# Shaping a nanobody to fit a GFA family protein

The target is a GFA family protein from Acuticoccus, possibly a single domain of it: MKSLTGECPCGSLSFGASGPAVWTVFCHCTECRDWSGSPLSLWVGFPSESVVFGGWILWRPGKSIDVMRGFCGKCGAAVIYRDRSMLQEETYVNGLLVHEPDRVKPAGHAFWRERISYIACSDDLPRWEGYSRARRLRLVES

The starting binder is a 114-residue nanobody: QVQLVESGGGLVQVGGSLRLSCVVSGSDFSYDLVGWYRQAPGKRREMVADIDHDGIARYAGSVKGRFTISRDNAKKTSYLQMNNVKPEDTGVYYCRLDGNRIYWGQGTQVTVSS

Predicted starting complex, target first:
């Protein structure tokens, strides 16, 4: 069984996931940028029951009723994105907070059209119009 | 050990009211997201309402204006006030707590009769 662990910068909020990630993605959407203060986010997704957290989580509702966002209650780091829109509920962790984050392998770029235009991404990964909400992503020609 | 115990379910006539309670033990509760879900026979469990630590509530469209979720952090309790109930509100109502893990209660049956 493949496991993944990580923690917020202060160490108070930790996470562990069992089994393989269902999806790993760069997200360029406006909501992720607003809540993180970053031009994009890296999310590593799992079935929600496969992820266990230690410490204090400050939960905030997303704009969609299906979305919840989790932050470290002590340091404020953006750690968790939970999506209830899928047949199986998914919980994403911030891929940059995973121990050994270079081993995370993104599958592509979600919400590409919402990207900050002066941030260049030179990889050859797929660029999509959306991501997990409909399961059927449309490619955006780069 | 976190436990969630729902109560207040039962038989109610169309247009009537019920109040469900969910008492939480083994958790601080005050910072957790608490919600109510329901499952009718042969259907998927669906979200009904949730409420964050600041008291900001969200509702499924099918219950908005008829149901009210609340929380009492001192009693570690969430309430779901169900007004003007309809036959489609029939189902098992579950309390859910989003803390360090997702916790579910055992459920309480609500049956709306005409």
């Amino acid at each position: 069984m493949k496991s993944l662990t990580g923690e917020c910068p202060c160490g108070s909020l930790s996470f562990g996931a069992s089994g393989p990630a269902v999806w790993t993605v760069f997200c360029h959407c406006t909501e992720c940028r607003d809540w993180s203060g970053s031009p994009l986010s890296l999310w590593v997704g799992f079935p929600s029951e496969s992820v266990v957290f230690g410490g204090w989580i400050l939960w905030r509702p997303g704009k969609s009723i299906d979305v919840m966002r989790g932050f470290c209650g002590k340091c404020g780091a953006a750690v968790i994105y939970r999506d209830r829109s899928m047949l199986q509920e998914e919980t994403y962790v911030n891929g940059l907070l995973v121990h050994e984050p270079d081993r995370v392998k993104p599958a592509g770029h979600a919400f590409w059209r919402e990207r900050i235009s002066y941030i260049a991404c030179s990889d050859d990964l797929p660029r999509w119009e959306g991501y997990s909400r409909a399961r059927r992503l449309r490619l955006v020609e780069s | 050990q976190v436990q969630l115990v729902e109560s207040g379910g039962g038989l109610v006539q169309v247009g009537g009211s019920l109040r469900l309670s969910c008492v939480v033990s083994g958790s601080d509760f005050s910072y957790d997201l608490v919600g109510w879900y329901r499952q009718a026979p042969g259907k998927r469990r669906e979200m009904v309402a949730d409420i964050d630590h600041d008291g900001i509530a969200r509702y499924a469209g099918s219950v908005k204006g008829r149901f009210t979720i609340s929380r009492d952090n001192a009693k570690k309790t969430s309430y779901l006030q169900m007004n003007n109930v309809k036959p489609e509100d029939t189902g098992v109502y579950y309390c859910r707590l989003d803390g360090n893990r997702i916790y579910w209660g055992q459920g309480t049956q609500v049956t709306v009769s005409s």

The site consists mostly of target strands and loops. It offers aromatic and nonpolar residues, including W56, W59, P61, I65 and M68, alongside the charged R60, R82, R84 and E89. The nanobody meets it with all three CDR loops and some framework residues. Numbering runs sequentially along each chain and follows no antibody scheme.

All structures and binding effects here come from computation, not experiment. Each step makes one swap in the binder and compares it with the best design so far.

## CDR1 and target W56

Problem: Binder Y31, in CDR1, rests against target W56. What does Y31I do?

Solution: Predicted binding is essentially unchanged, so tyrosine stays. Isoleucine also leans on W56, which suggests this contact does not need an aromatic ring.

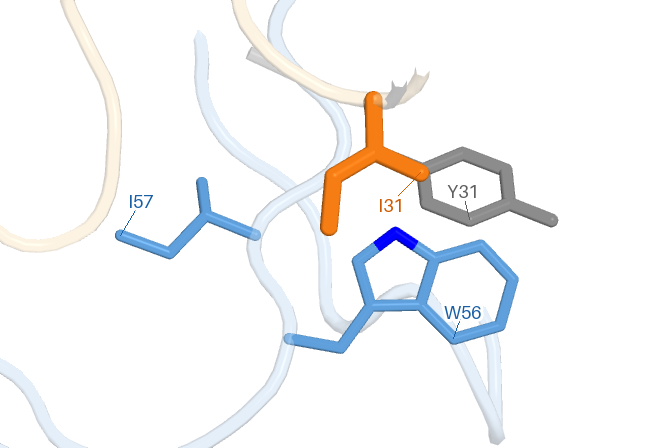
Y31I beside target W56 and I57, with the old side chain in gray, the new one in orange and target residues in blue. Dashes in these pictures mark polar contacts in a single prediction; the discussion ignores those that don't recur across predictions.

## CDR3 and target W59, R82 and E89

Problem: Binder D98 forms a salt bridge with target R82, contacts W59 and M68, and hydrogen-bonds to W59 through its backbone. How does the slightly longer side chain of D98E fare?

Solution: Predicted affinity is lower, and D98 is kept. Glutamate preserves the salt bridge and hydrogen bond but loses the close fit against W59 and M68. A new salt bridge between binder D52 and target R60 does not compensate. Length seems to matter here as well as charge.

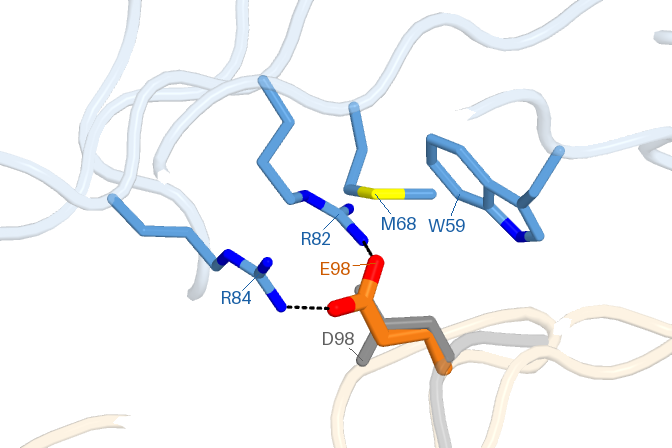
D98E with target W59, M68, R82 and R84.

Problem: Next door, binder G99 only grazes target I57 and W59. What happens with G99W?

Solution: The swap reduces predicted binding and is dropped. W99 makes a backbone hydrogen bond to target W59, and binder Y37 settles against target R84, so the contacts do not explain the loss. The loop may struggle to accommodate so large a ring.

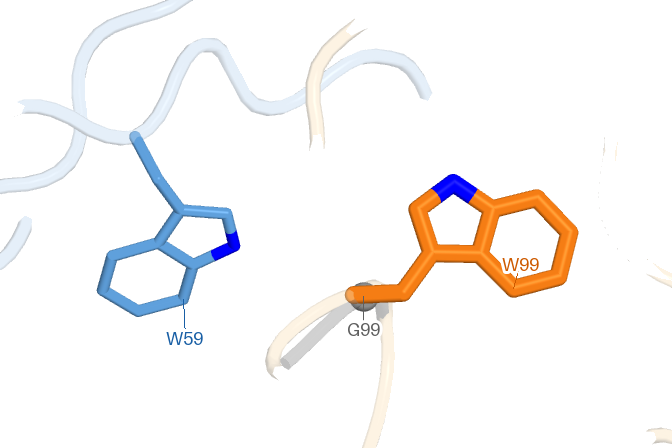
G99W next to target W59.

Problem: Binder R96 forms a salt bridge with target E89 but also lies near the like-charged R82. Does R96H help or hurt?

Solution: Predicted binding is sharply reduced, and R96 stays. The complex can no longer be modelled reliably, leaving no new contacts to read. Histidine is shorter and mostly neutral, so it probably cannot replace the bridge to E89.

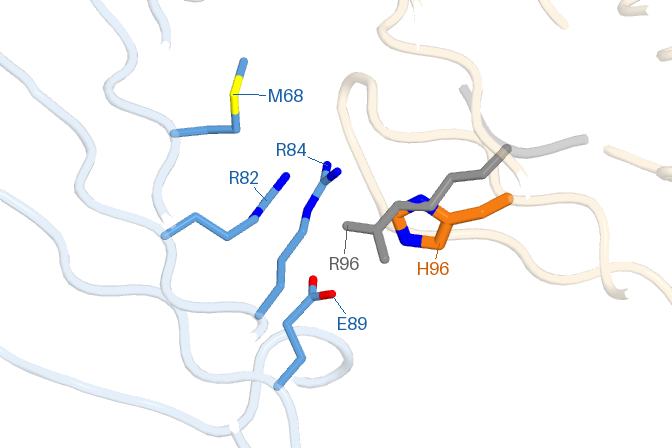
R96H with target M68, R82, R84 and E89.

Problem: Binder G99 still just brushes target I57 and W59. What about G99P?

Solution: Predicted affinity is far lower, with no dependable binding arrangement, so glycine remains. Proline restricts the backbone and lacks an amide hydrogen, either of which could upset this turn of CDR3.

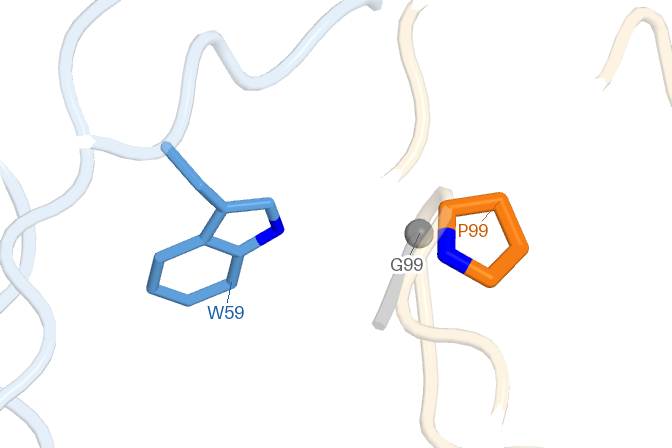
G99P next to target W59.

Problem: D98V puts a small, branched hydrocarbon where binder D98 touches target W59 and M68 and pairs with R82. How does the design respond?

Solution: Predicted binding falls steeply, and the swap is discarded. No trustworthy placement emerges. Valine cannot form a salt bridge, a likely reason it does so poorly beside R82.

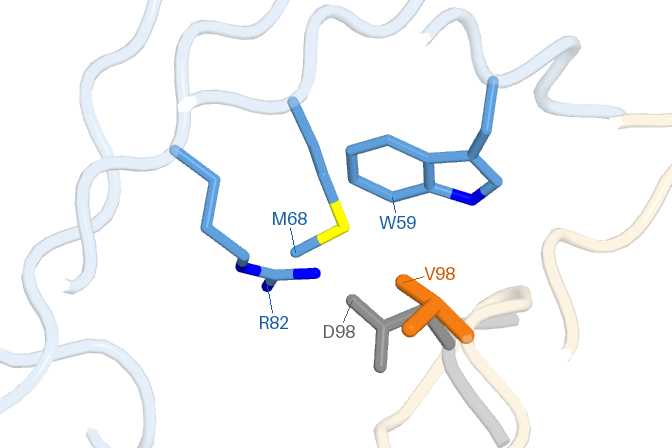
D98V with target W59, M68 and R82.

## The W56 edge

Problem: Binder Y31 lies against target W56. What does a positive charge do here, with Y31R?

Solution: Predicted binding is improved, and this becomes the best design so far. R31 contacts W56 just as tyrosine did, so the partner alone does not explain the gain. One plausible cause is a cation–π interaction, the attraction between a positive group and an aromatic face.

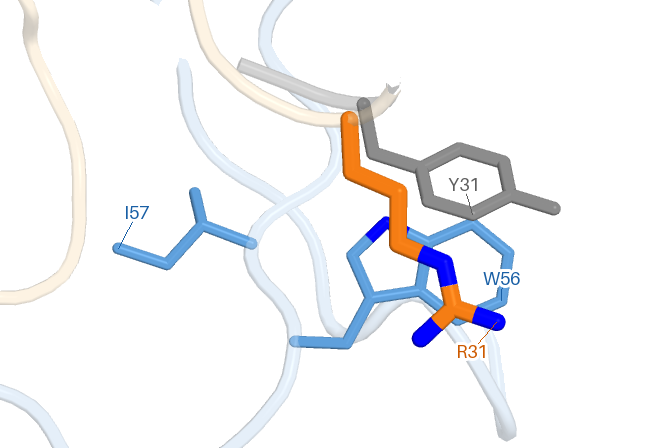
Y31R beside target W56 and I57.

## The CDR3 turn

Problem: In the R31 design, binder G99 lightly touches target I57. What comes of adding a methyl group with G99A?

Solution: Predicted affinity holds about level, and G99 is retained. Alanine makes the same faint contact with I57. Given the tryptophan and proline results, this position seems to tolerate a small side chain, but neither bulk nor a locked backbone.

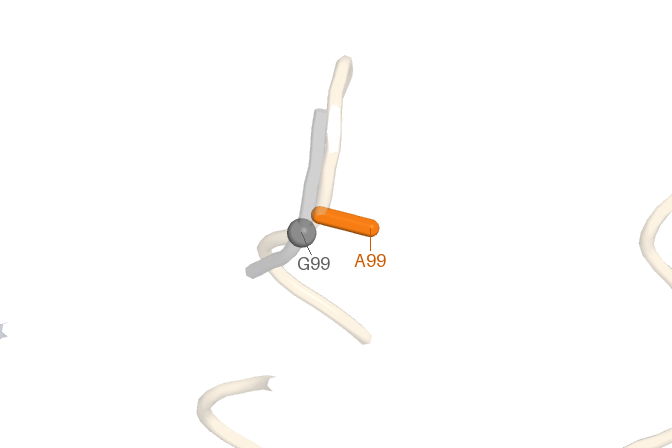
A close-up of G99A, with no target residue near enough to be drawn.

Problem: Binder D98 now contacts target W59, hydrogen-bonds to it and bridges to R82. How does an aromatic ring fare, with D98F?

Solution: Predicted binding is greatly reduced, so D98 stays. The binder's placement becomes too uncertain to interpret. Both uncharged replacements do far worse than aspartate, while glutamate costs less, which points to a need for negative charge, ideally on a short side chain.

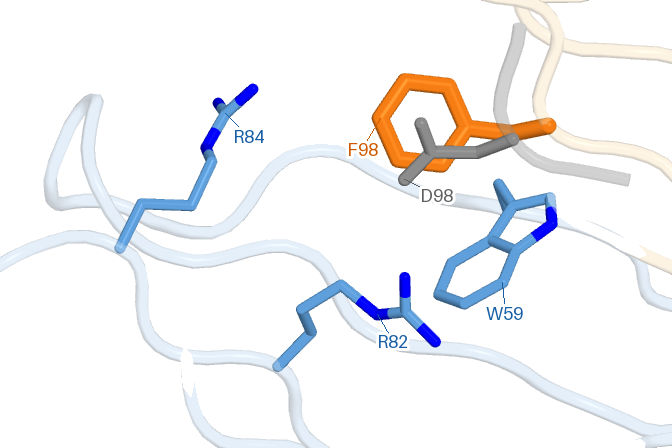
D98F with target W59, R82 and R84.

## CDR1 and CDR2, from W56 to the P61 loop

Problem: Binder R31 sits against target W56. What changes with R31K?

Solution: Predicted binding is about the same, and arginine is kept. Lysine also lies against W56. A long, positive side chain appears to be what counts, whichever group carries the charge.

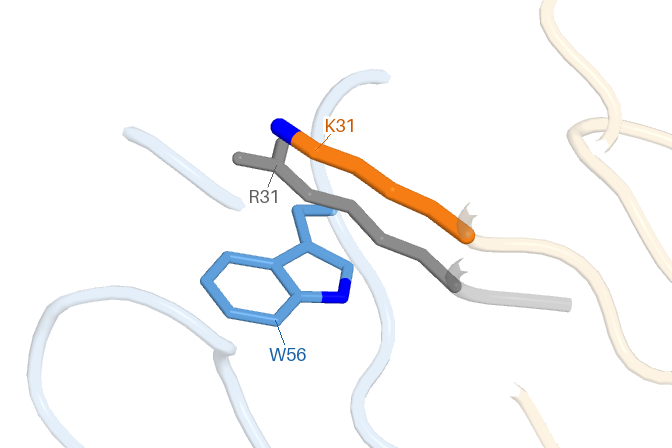
R31K beside target W56.

Problem: Binder R58, in CDR2, lies along target P61 and I65 and hydrogen-bonds to the backbone of G62, S64, I65 and V67. It is also near the like-charged R84. What does R58S do?

Solution: There is no real change in predicted affinity, so R58 remains. Serine loses those hydrogen bonds and only skims P61 and I65. Relief from repulsion by R84 may offset the loss, or the bonds may be worth less than they look.

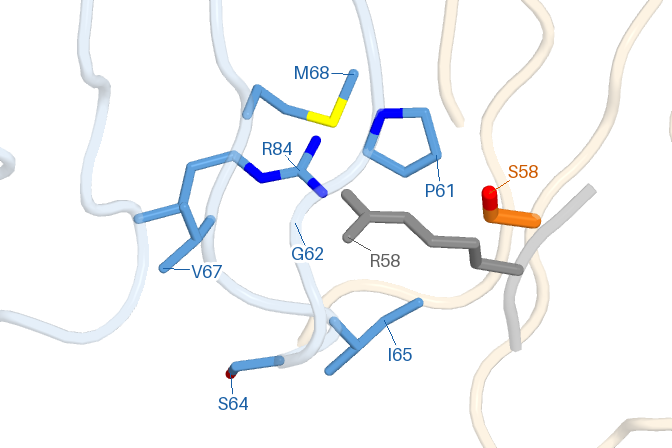
R58S with target P61, G62, S64, I65, V67, M68 and R84.

Problem: Binder L33, in CDR1, nestles against target W59 and M68. What is the effect of L33F?

Solution: Predicted affinity is higher, and F33 joins R31 in the best design so far. The ring keeps both contacts and reaches P61, probably covering this nonpolar patch more fully.

Other contacts shift too. Binder D52 meets target P61, while binder D98 trades its packing against W59 for M68 and moves near the like-charged E89. Binder N100 loses its backbone hydrogen bond with target F53.

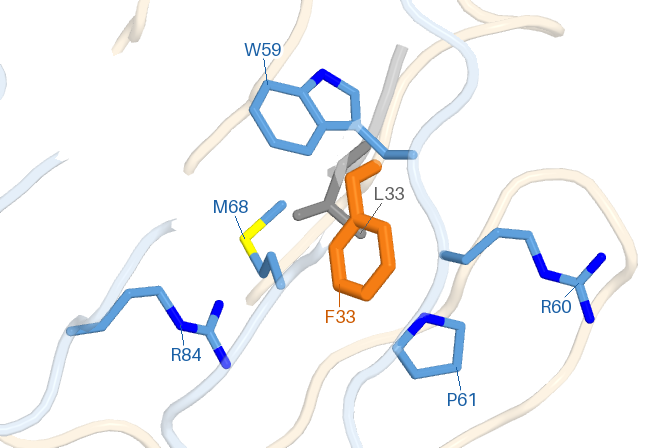
L33F with target W59, R60, P61, M68 and R84.

Problem: Binder R58 still contacts target P61 and I65 and bonds to that loop's backbone, close to R84. What follows from reversing its charge with R58D?

Solution: Predicted binding drops heavily, and the swap is rejected. D58 makes only glancing contact with I65. In CDR3, G99 loses a hydrogen bond to target W59, and N100 exchanges one to target G55 for one to F53.

Serine gave up the arginine's bonds at little cost, so their loss is an unlikely explanation by itself. A negative charge may sit badly against the loop's backbone oxygens, even with R84 nearby.

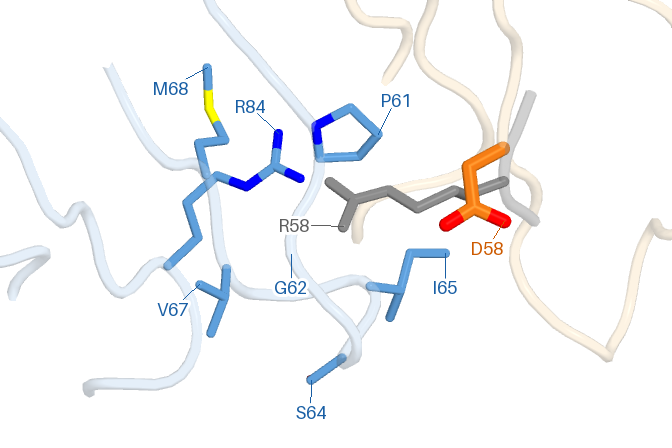
R58D with target P61, G62, S64, I65, V67, M68 and R84.

Problem: Binder R31 continues to rest on target W56. How does the small, polar R31S compare?

Solution: Predicted affinity is lower, so R31 stays. Serine hardly reaches W56 and I57, and probably misses both the length and the charge of arginine. Binder N100 regains its backbone bond with target F53, but that does not make up the difference.

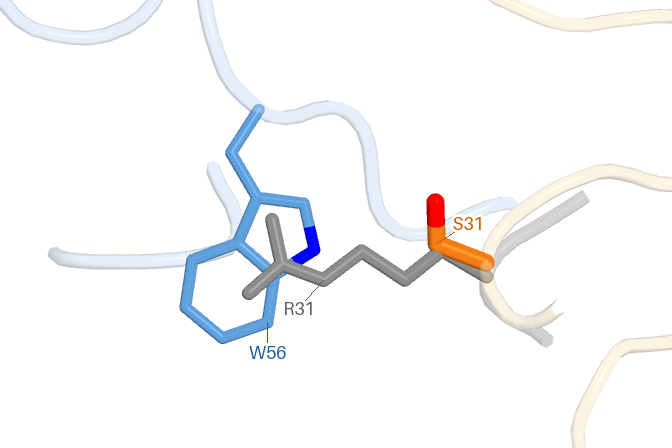
R31S beside target W56.

Problem: Binder F33 covers target W59, P61 and M68. What happens when F33G removes the side chain?

Solution: Predicted binding is reduced by a wide margin, and F33 is kept. Glycine leaves only a trace of contact with W59. Binder D52 also loses its salt bridge with target R60 and its contact with P61, although the N100 bond to F53 returns and D98 moves away from E89. The order of phenylalanine, leucine, then glycine suggests that this patch rewards nonpolar bulk.

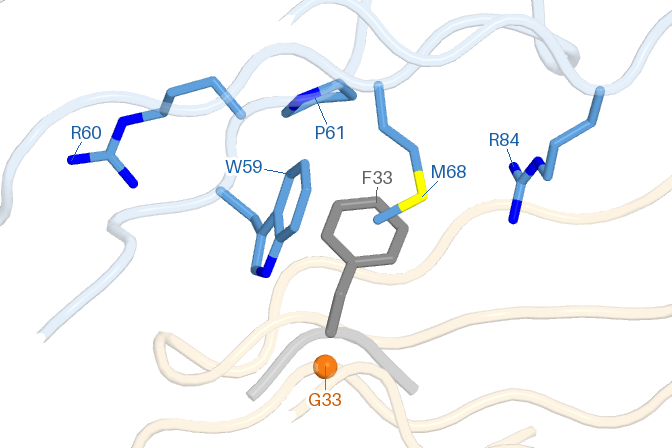
F33G with target W59, R60, P61, M68 and R84.

Problem: R31E places a negative charge where binder R31 meets target W56. What is the result?

Solution: The design loses predicted affinity, and arginine remains. Glutamate hydrogen-bonds to W56 but no longer lies snugly against it. With lysine matching arginine and the neutral residues trailing, the pattern fits a preference for a cation against this ring.

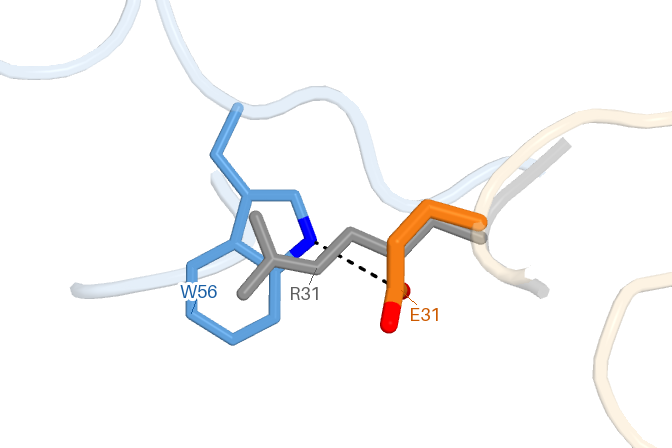
R31E beside target W56.

Problem: Binder D52, in CDR2, forms a salt bridge with target R60 and touches P61. What does D52F do?

Solution: Predicted binding is improved, and F52 is carried forward. The salt bridge goes, but the ring lies against W59, R60, P61 and M68. Burying that surface is probably worth more than the charge pair, especially as binder D54 still bridges to R60.

Around it, binder D98 regains its packing against W59, and N100 its bond to F53. Binder F33 gives up target P61, H53 leaves target L58, and R58 loses its bond to target G62.

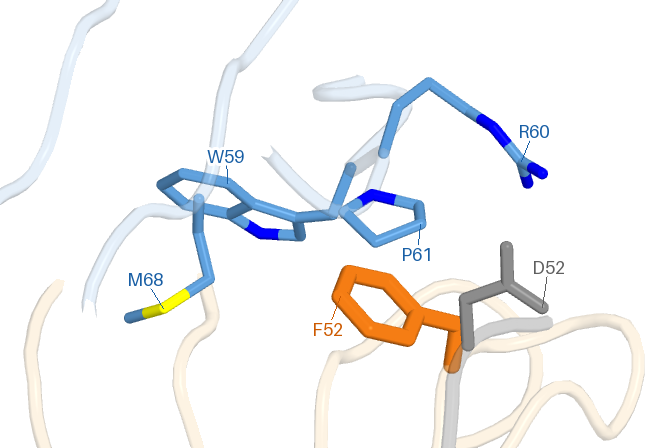
D52F with target W59, R60, P61 and M68.

## The whole interface

The best design overall carries Y31R, L33F and D52F. Its predicted binding is much stronger than that of the starting nanobody, and its interface is modelled with confidence.

Its sequence is: QVQLVESGGGLVQVGGSLRLSCVVSGSDFSRDFVGWYRQAPGKRREMVADIFHDGIARYAGSVKGRFTISRDNAKKTSYLQMNNVKPEDTGVYYCRLDGNRIYWGQGTQVTVSS

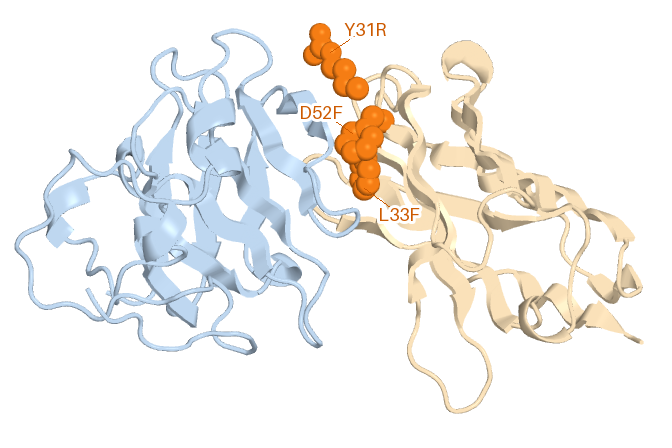
The final complex, with the target in pale blue, the binder in pale orange and the side chains that differ from the start as orange spheres.

## What this target wants

The predictions favor aromatic cover for the target patch formed by W59, P61 and M68, supplied by phenylalanine at binder positions 33 and 52. Against target W56, they favor arginine or lysine at binder position 31 over a small or acidic residue.

In CDR3, they favor keeping binder R96 paired with target E89 and the short, acidic D98 paired with target R82. Binder position 99 does best as glycine or alanine. Position 58 accepts arginine or serine despite their very different contacts.

Binder D50 and Y37 engage target R84, and binder D54 pairs with R60, but these positions were never varied, so their worth is untested.

The changes predicted to cost most, and so the ones to avoid, are stripping the side chain from binder position 33, placing aspartate at 58 or proline at 99, and removing the charge at 96 or 98.